# A nanobody against a NifU domain

A valine on one of this target's helices meets three binder side chains at once in our starting model, and oily and charged residues alike surround it. The target is the NIF system FeS cluster assembly NifU N-terminal domain-containing protein of Mycoplasma amphoriforme, and our sequence may be just one domain of it.

Here is the target: MDNFDFYLKIKDHQIIDIKYCGEGCVISISANEILCENILEKSQTKAIKIFENFLQLVTTGKPILKSALPEIFFVFDKLYLQPGRINCASLATNSLLKFLESHS

And here is the starting nanobody: QVQLQESGGGLVQPGGSLRLSCAASGSISSDYVMGWYRQAPGKQREPVAISIDERSTSYAEPVKGRFTISRDNAQNKVYLQMNSLKPEDTAVYYCWLVIDEEPGPSWGQGTQVTVSS

We number each chain sequentially, without an antibody numbering scheme. All the structures and binding effects we discuss are inferred by computation, not observed.

That valine is the target's Val75, and the binder's Ile50, Ile52 and Ser58, all in CDR2, gather around it. CDR1 and CDR3 meet at the target's Val26, while the framework faces its Glu37, Glu71 and Ile72. Each variant is built on the best design so far and compared with it.

## The helical face

We begin in CDR1, with phenylalanine in place of Val33, which is expected to reduce affinity sharply. The valine rests against the target's Val26 and Ser30, whereas the variant cannot be placed on the target with confidence. An aromatic ring may be too much for a space that suits a small, branched side chain.

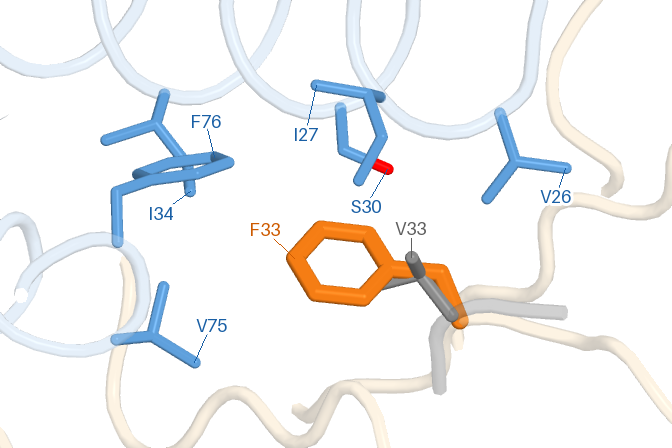
Phenylalanine in place of Val33 near the target's Val26 and Ser30, with the old side chain gray, the new one orange and target residues blue. Each close-up shows one of several predicted models, with close polar atoms joined by dashes; the discussion ignores those that don't recur across predictions.

Next come methionine in place of Ser51, in CDR2, and glutamate in place of Asp100, in CDR3. This variant scores above the start, and we keep both mutations. Ser51 grazes the target's Val75, while methionine finds no lasting contact. The longer Glu100 trades a hydrogen bond to the backbone of the target's Val26 for packing against that residue. Neither shift clearly explains the gain.

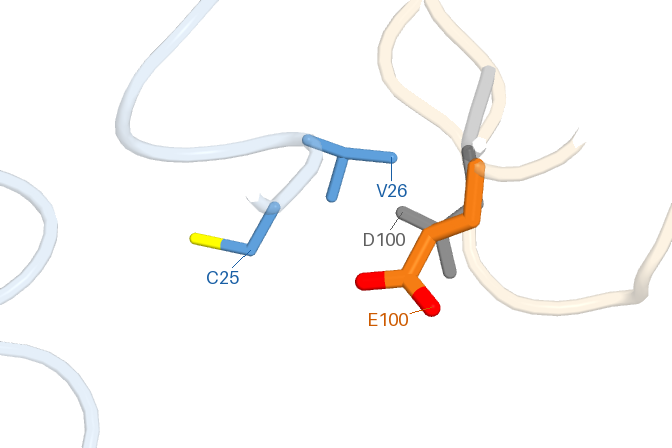
Glutamate in place of Asp100, beside the target's Cys25 and Val26.

With glutamine in place of Ile50 and aspartate in place of Arg55, both in CDR2, the design scores far below the best so far. No reliable binding mode emerges. Ile50 had covered the target's Ile34, Ile72 and Val75, a greasy cluster that offers a polar amide little. Arg55 had made a backbone hydrogen bond with the target's Lys78, and its charge is now reversed. Either mutation could be responsible.

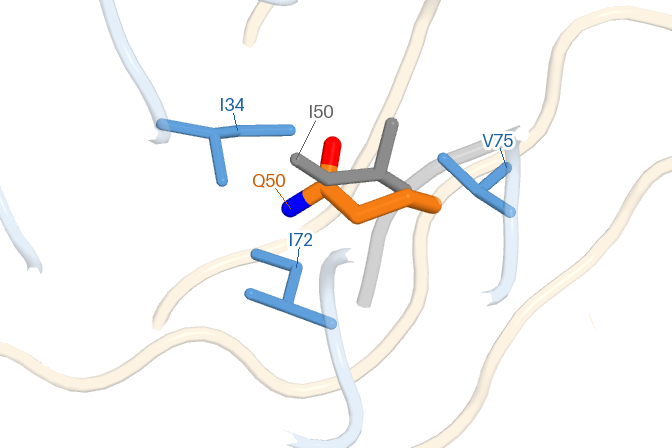
Glutamine in place of Ile50, facing the target's Ile34, Ile72 and Val75.

Asparagine in place of Ser58, together with isoleucine in place of Glu100, is expected to reduce affinity greatly. The serine had fitted against the target's Ile72 and Val75 while hydrogen-bonding to its Glu71 backbone, and the glutamate had leaned on its Val26. Now the docking is uncertain. Asparagine may crowd the helix, though we cannot separate that from the CDR3 mutation.

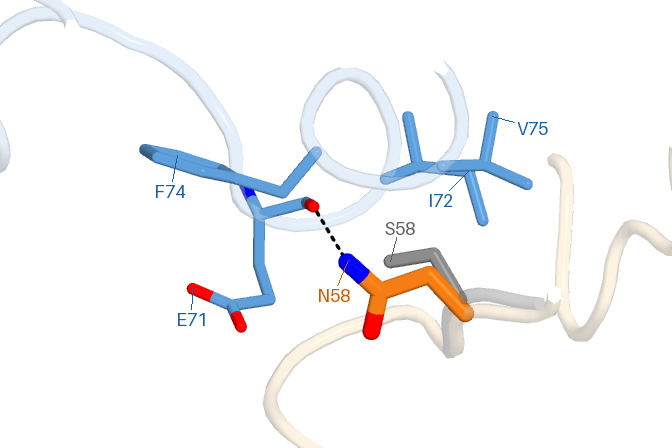
Asparagine in place of Ser58, near the target's Glu71, Ile72 and Val75.

Now take valine in place of Ile52 and asparagine in place of Ser56, a variant that scores far below the best design so far. Isoleucine spans the target's Ile27, Val75 and Phe76, but valine, one carbon smaller, reaches only Val75. Position 56 skims the target either way. Hydrogen bonds from the binder's Tyr37 to Glu37 and from its Arg55 to Lys78 also disappear. An underfilled hydrophobic patch is a plausible reading.

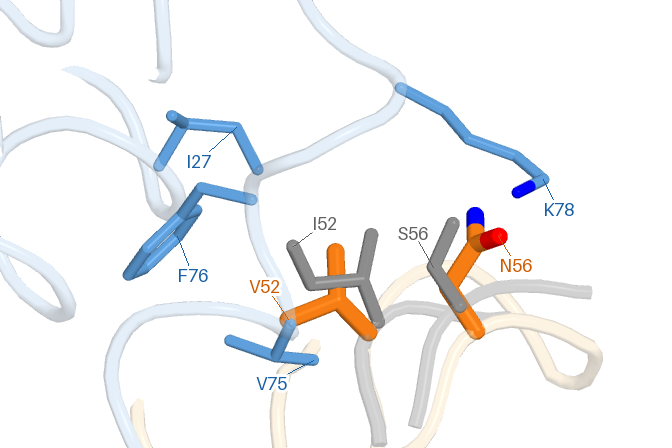
Valine in place of Ile52 and asparagine in place of Ser56, with the target's Ile27, Val75, Phe76 and Lys78.

For aspartate in place of Ser56 plus leucine in place of Val98, we again expect a large reduction in affinity. The complex no longer settles into a trustworthy arrangement. Ser56 had only brushed the target's Val75 and Lys78, while Val98, in CDR3, had nestled against its Val26 and Ile29. Leucine may fit badly there, or aspartate may be costly to shield from water.

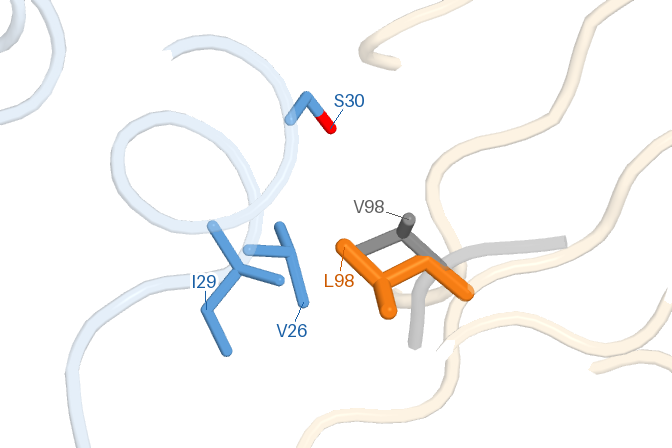
Leucine in place of Val98, beside the target's Val26, Ile29 and Ser30.

## CDR3 and the neighboring strand

Tyrosine in place of Gly104 is expected to enhance affinity, and we carry it forward. Glycine, with no side chain, hardly reaches the target's Ile29. The ring extends to Tyr20 and Cys21 on a target strand, although the binder's Glu100 lets go of Val26. The added surface may help, but so may replacing a flexible glycine in the loop.

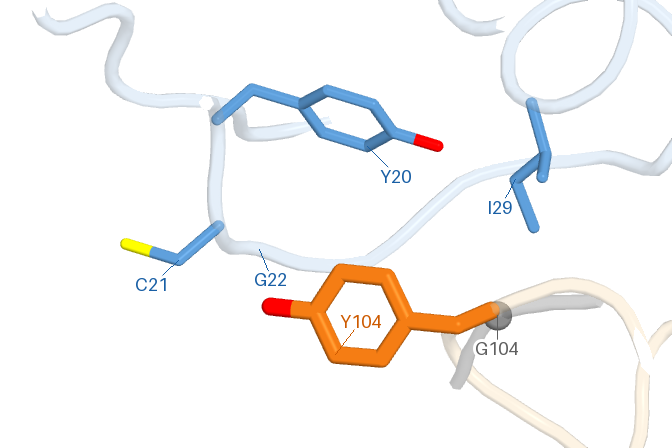
Tyrosine in place of Gly104, with the target's Tyr20, Cys21 and Ile29.

Isoleucine in place of Val98, combined with leucine in place of Tyr104, scores far below this new best. Ile98 adds the target's Ser30 to the valine's contacts, while Leu104 keeps its Tyr20 but loses Cys21. The hydrogen bond from the binder's Tyr37 to Glu37 goes too. Both enlargements of position 98 have accompanied steep losses, which suggests tight space, though neither comes alone.

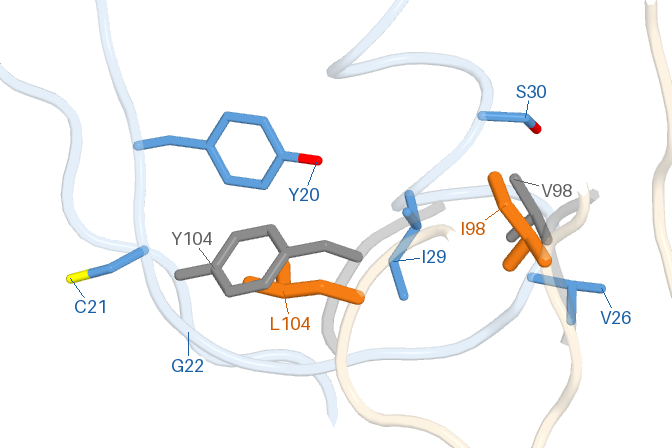
Isoleucine in place of Val98 and leucine in place of Tyr104, near the target's Tyr20, Cys21, Val26 and Ile29.

Arginine in place of Tyr32, with threonine in place of Pro105, leaves predicted affinity about unchanged, so we keep neither. Position 32, in CDR1, stays at the fringe of the target's Val26, and threonine meets its Glu33 as proline does. Elsewhere contacts reshuffle: the binder's Trp96 loses Ser30 and Glu33, its Val98 gains Ser30, and its Ser58 hydrogen bond moves to the Ile72 backbone. Both mutated positions seem fairly tolerant.

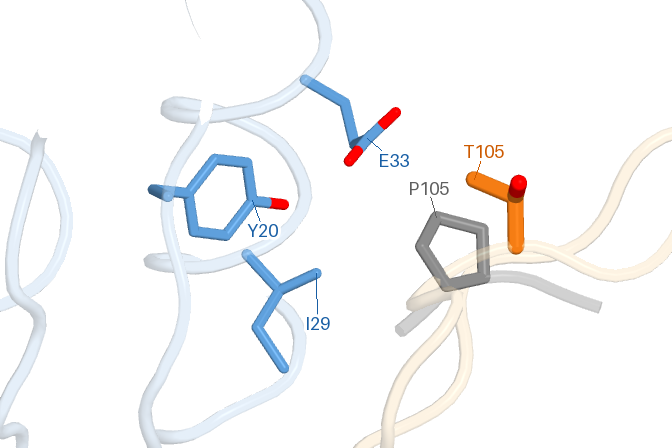
Threonine in place of Pro105, near the target's Tyr20, Ile29 and Glu33.

## Along the helix from Glu71 to Leu79

Back in CDR2, methionine in place of Ser56 and glycine in place of Ser58 together score above the best design so far, and both stay. Unlike serine, methionine lies against the target's Lys78 and Leu79, plausibly because its flexible, nonpolar chain suits leucine and the carbon stem of lysine. Gly58 gives up the hydrogen bond and most of the packing there, and the binder's Val33 slips off Ser30. The credit belongs to the pair.

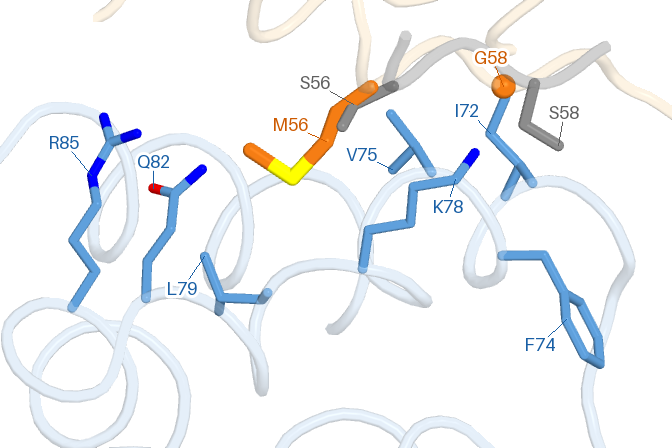
Methionine in place of Ser56 and glycine in place of Ser58, along the target's Ile72, Val75, Lys78 and Leu79.

What about tryptophan in place of Met56? It is expected to reduce affinity by a wide margin. The ring keeps the target's Lys78 and Leu79 and adds Gln82. The binder's Asp53 gains a salt bridge to Arg85 and its Val33 regains Ser30, while its Tyr104 loses Tyr20. These contacts hardly explain such a drop, but perhaps the rigid ring shifts how the nanobody sits.

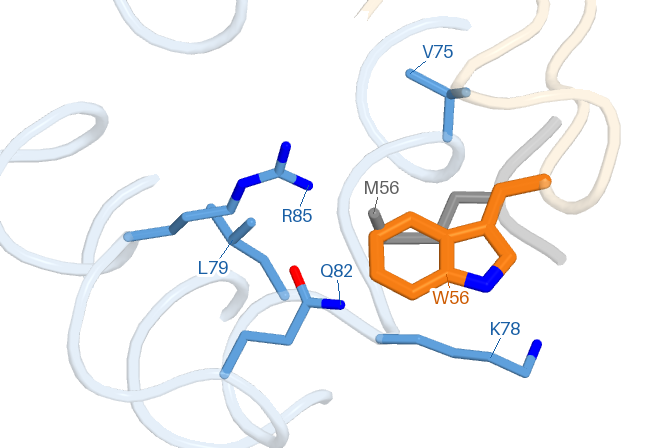
Tryptophan in place of Met56, with the target's Lys78, Leu79 and Gln82.

Tryptophan in place of Tyr32, paired with serine in place of Gly58, scores below the best design so far. Position 32 remains marginal to the target's Val26. Serine recovers its hydrogen bond to the target's Glu71 backbone and its contact with Ile72 and Val75, so lost contacts are not the explanation. Glycine may suit this spot better, or tryptophan may disturb CDR1.

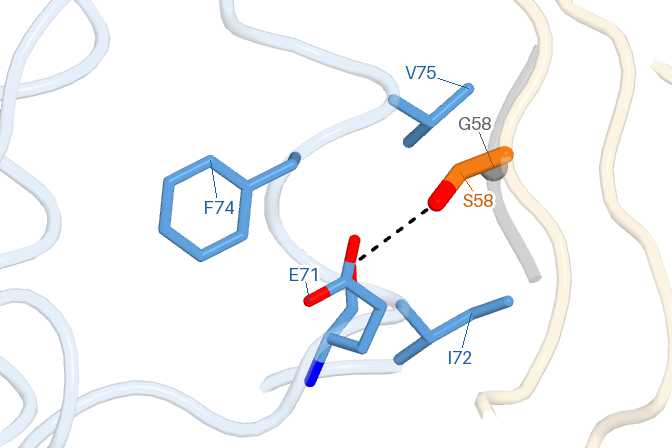
Serine in place of Gly58, beside the target's Glu71, Ile72 and Val75.

## The rim and the hydrophobic center

With asparagine in place of Tyr104, the design scores about level with the best so far, and tyrosine stays. Asparagine makes no persistent contact with the target, so the ring's hold on Tyr20 and Cys21 appears dispensable. The earlier gain may owe more to replacing glycine than to reaching the strand.

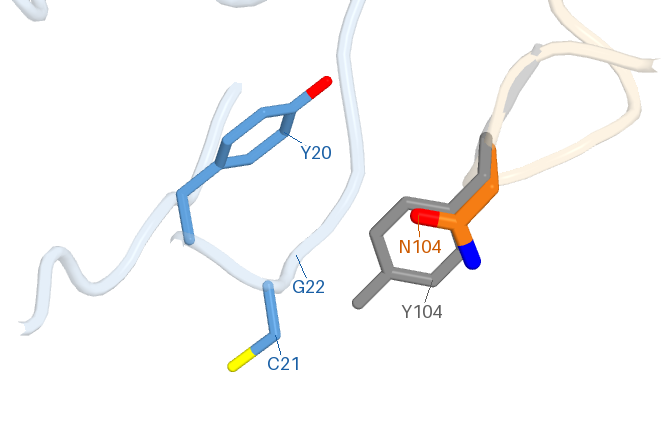
Asparagine in place of Tyr104, near the target's Tyr20, Cys21 and Gly22.

Isoleucine in place of Asp31 and leucine in place of Ile52 are together expected to reduce affinity. In CDR1, position 31 exchanges a salt bridge with the target's Arg85 for nonpolar contact with its Val26. Leu52 retains the target's Ile27, Val75 and Phe76, though the binder's Ile50 loses Ile34. The missing charge pair is a reasonable suspect, but it is not isolated.

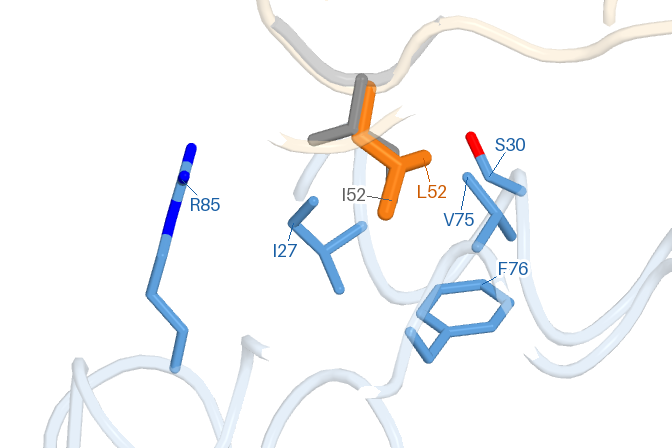
Leucine in place of Ile52, with the target's Ile27, Val75 and Phe76.

A single mutation, valine in place of Tyr59, scores below the best design so far. Both side chains make only glancing contact with the target's Glu71 and Ile72, so the interface offers no explanation. Tyrosine may help support CDR2 itself.

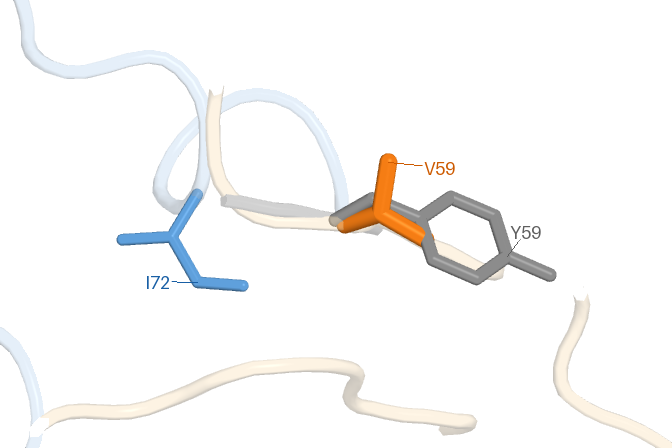
Valine in place of Tyr59, near the target's Ile72.

Serine in place of Met51, along with leucine in place of Ile52, is expected to enhance affinity, and we adopt both. Position 51 returns to its starting residue, with no stable target contact before or after. Leucine covers the target's Ile27, Val75 and Phe76 just as isoleucine does, so any advantage may lie in finer fit or loop shape. Leu52 has now appeared in a gain and a loss, which adds to our suspicion of Ile31.

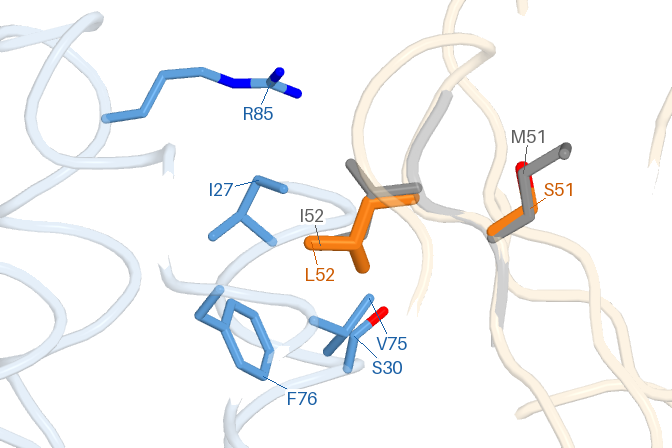
Leucine in place of Ile52 and serine in place of Met51, near the target's Ile27, Val75 and Phe76.

Glutamine in place of Val33, with methionine in place of Tyr104, scores far below the best design so far. The model yields no dependable complex. Val33 had been resting on the target's Val26, while Tyr104 was by now only grazing its Tyr20 and Cys21. Since position 104 tolerates asparagine and position 33 fares badly with phenylalanine, the longer, polar glutamine is the likelier cause.

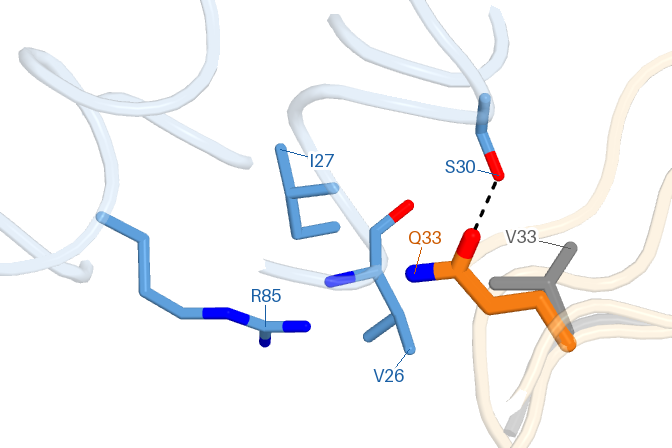
Glutamine in place of Val33, near the target's Val26, Ile27 and Ser30.

## The interface as a whole

The best design overall is the variant that restores Ser51 and introduces Leu52. It also carries Met56, Gly58, Glu100 and Tyr104, scores far above the start, and has a confidently predicted interface.

Here is its sequence: QVQLQESGGGLVQPGGSLRLSCAASGSISSDYVMGWYRQAPGKQREPVAISLDERMTGYAEPVKGRFTISRDNAQNKVYLQMNSLKPEDTAVYYCWLVIEEEPYPSWGQGTQVTVSS

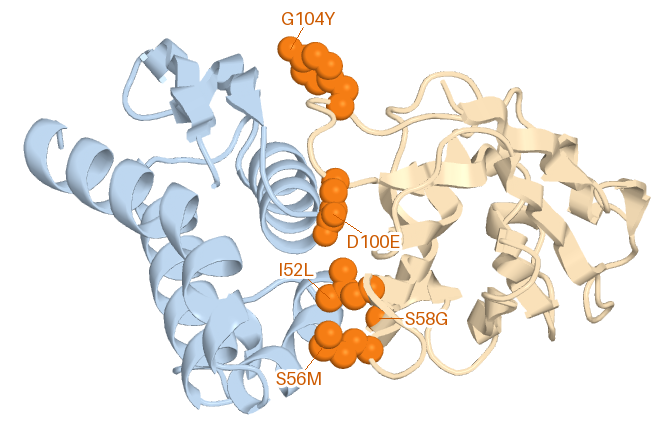
The final complex, with the target pale blue, the binder pale orange and the side chains that differ from the start as orange spheres.

So what does this target want? The predictions favor a closely fitted hydrophobic center. The binder's Ile50 and Leu52 cover the target's Ile27, Ile34, Ile72, Val75 and Phe76, while small valines at binder positions 33 and 98 meet its Val26. Flexible Met56, paired with Gly58, extends this surface to the target's Lys78 and Leu79.

Around that center, the binder's Trp96 and Pro105 rest on Glu33, its Tyr37 hydrogen-bonds to Glu37, its Pro47 touches Ile72, and its Lys64 pairs with Glu71. Of these, only Pro105 is varied here. The predictions also favor keeping the binder's Asp31 and Tyr59, and either tyrosine or asparagine over glycine at 104.

They argue most directly against large aromatic rings at binder positions 33 and 56. More tentatively, from paired mutations, they disfavor polar residues at 33 and 50, a smaller side chain at 52 and a larger one at 98. In these models, extra contacts alone do not make a better design.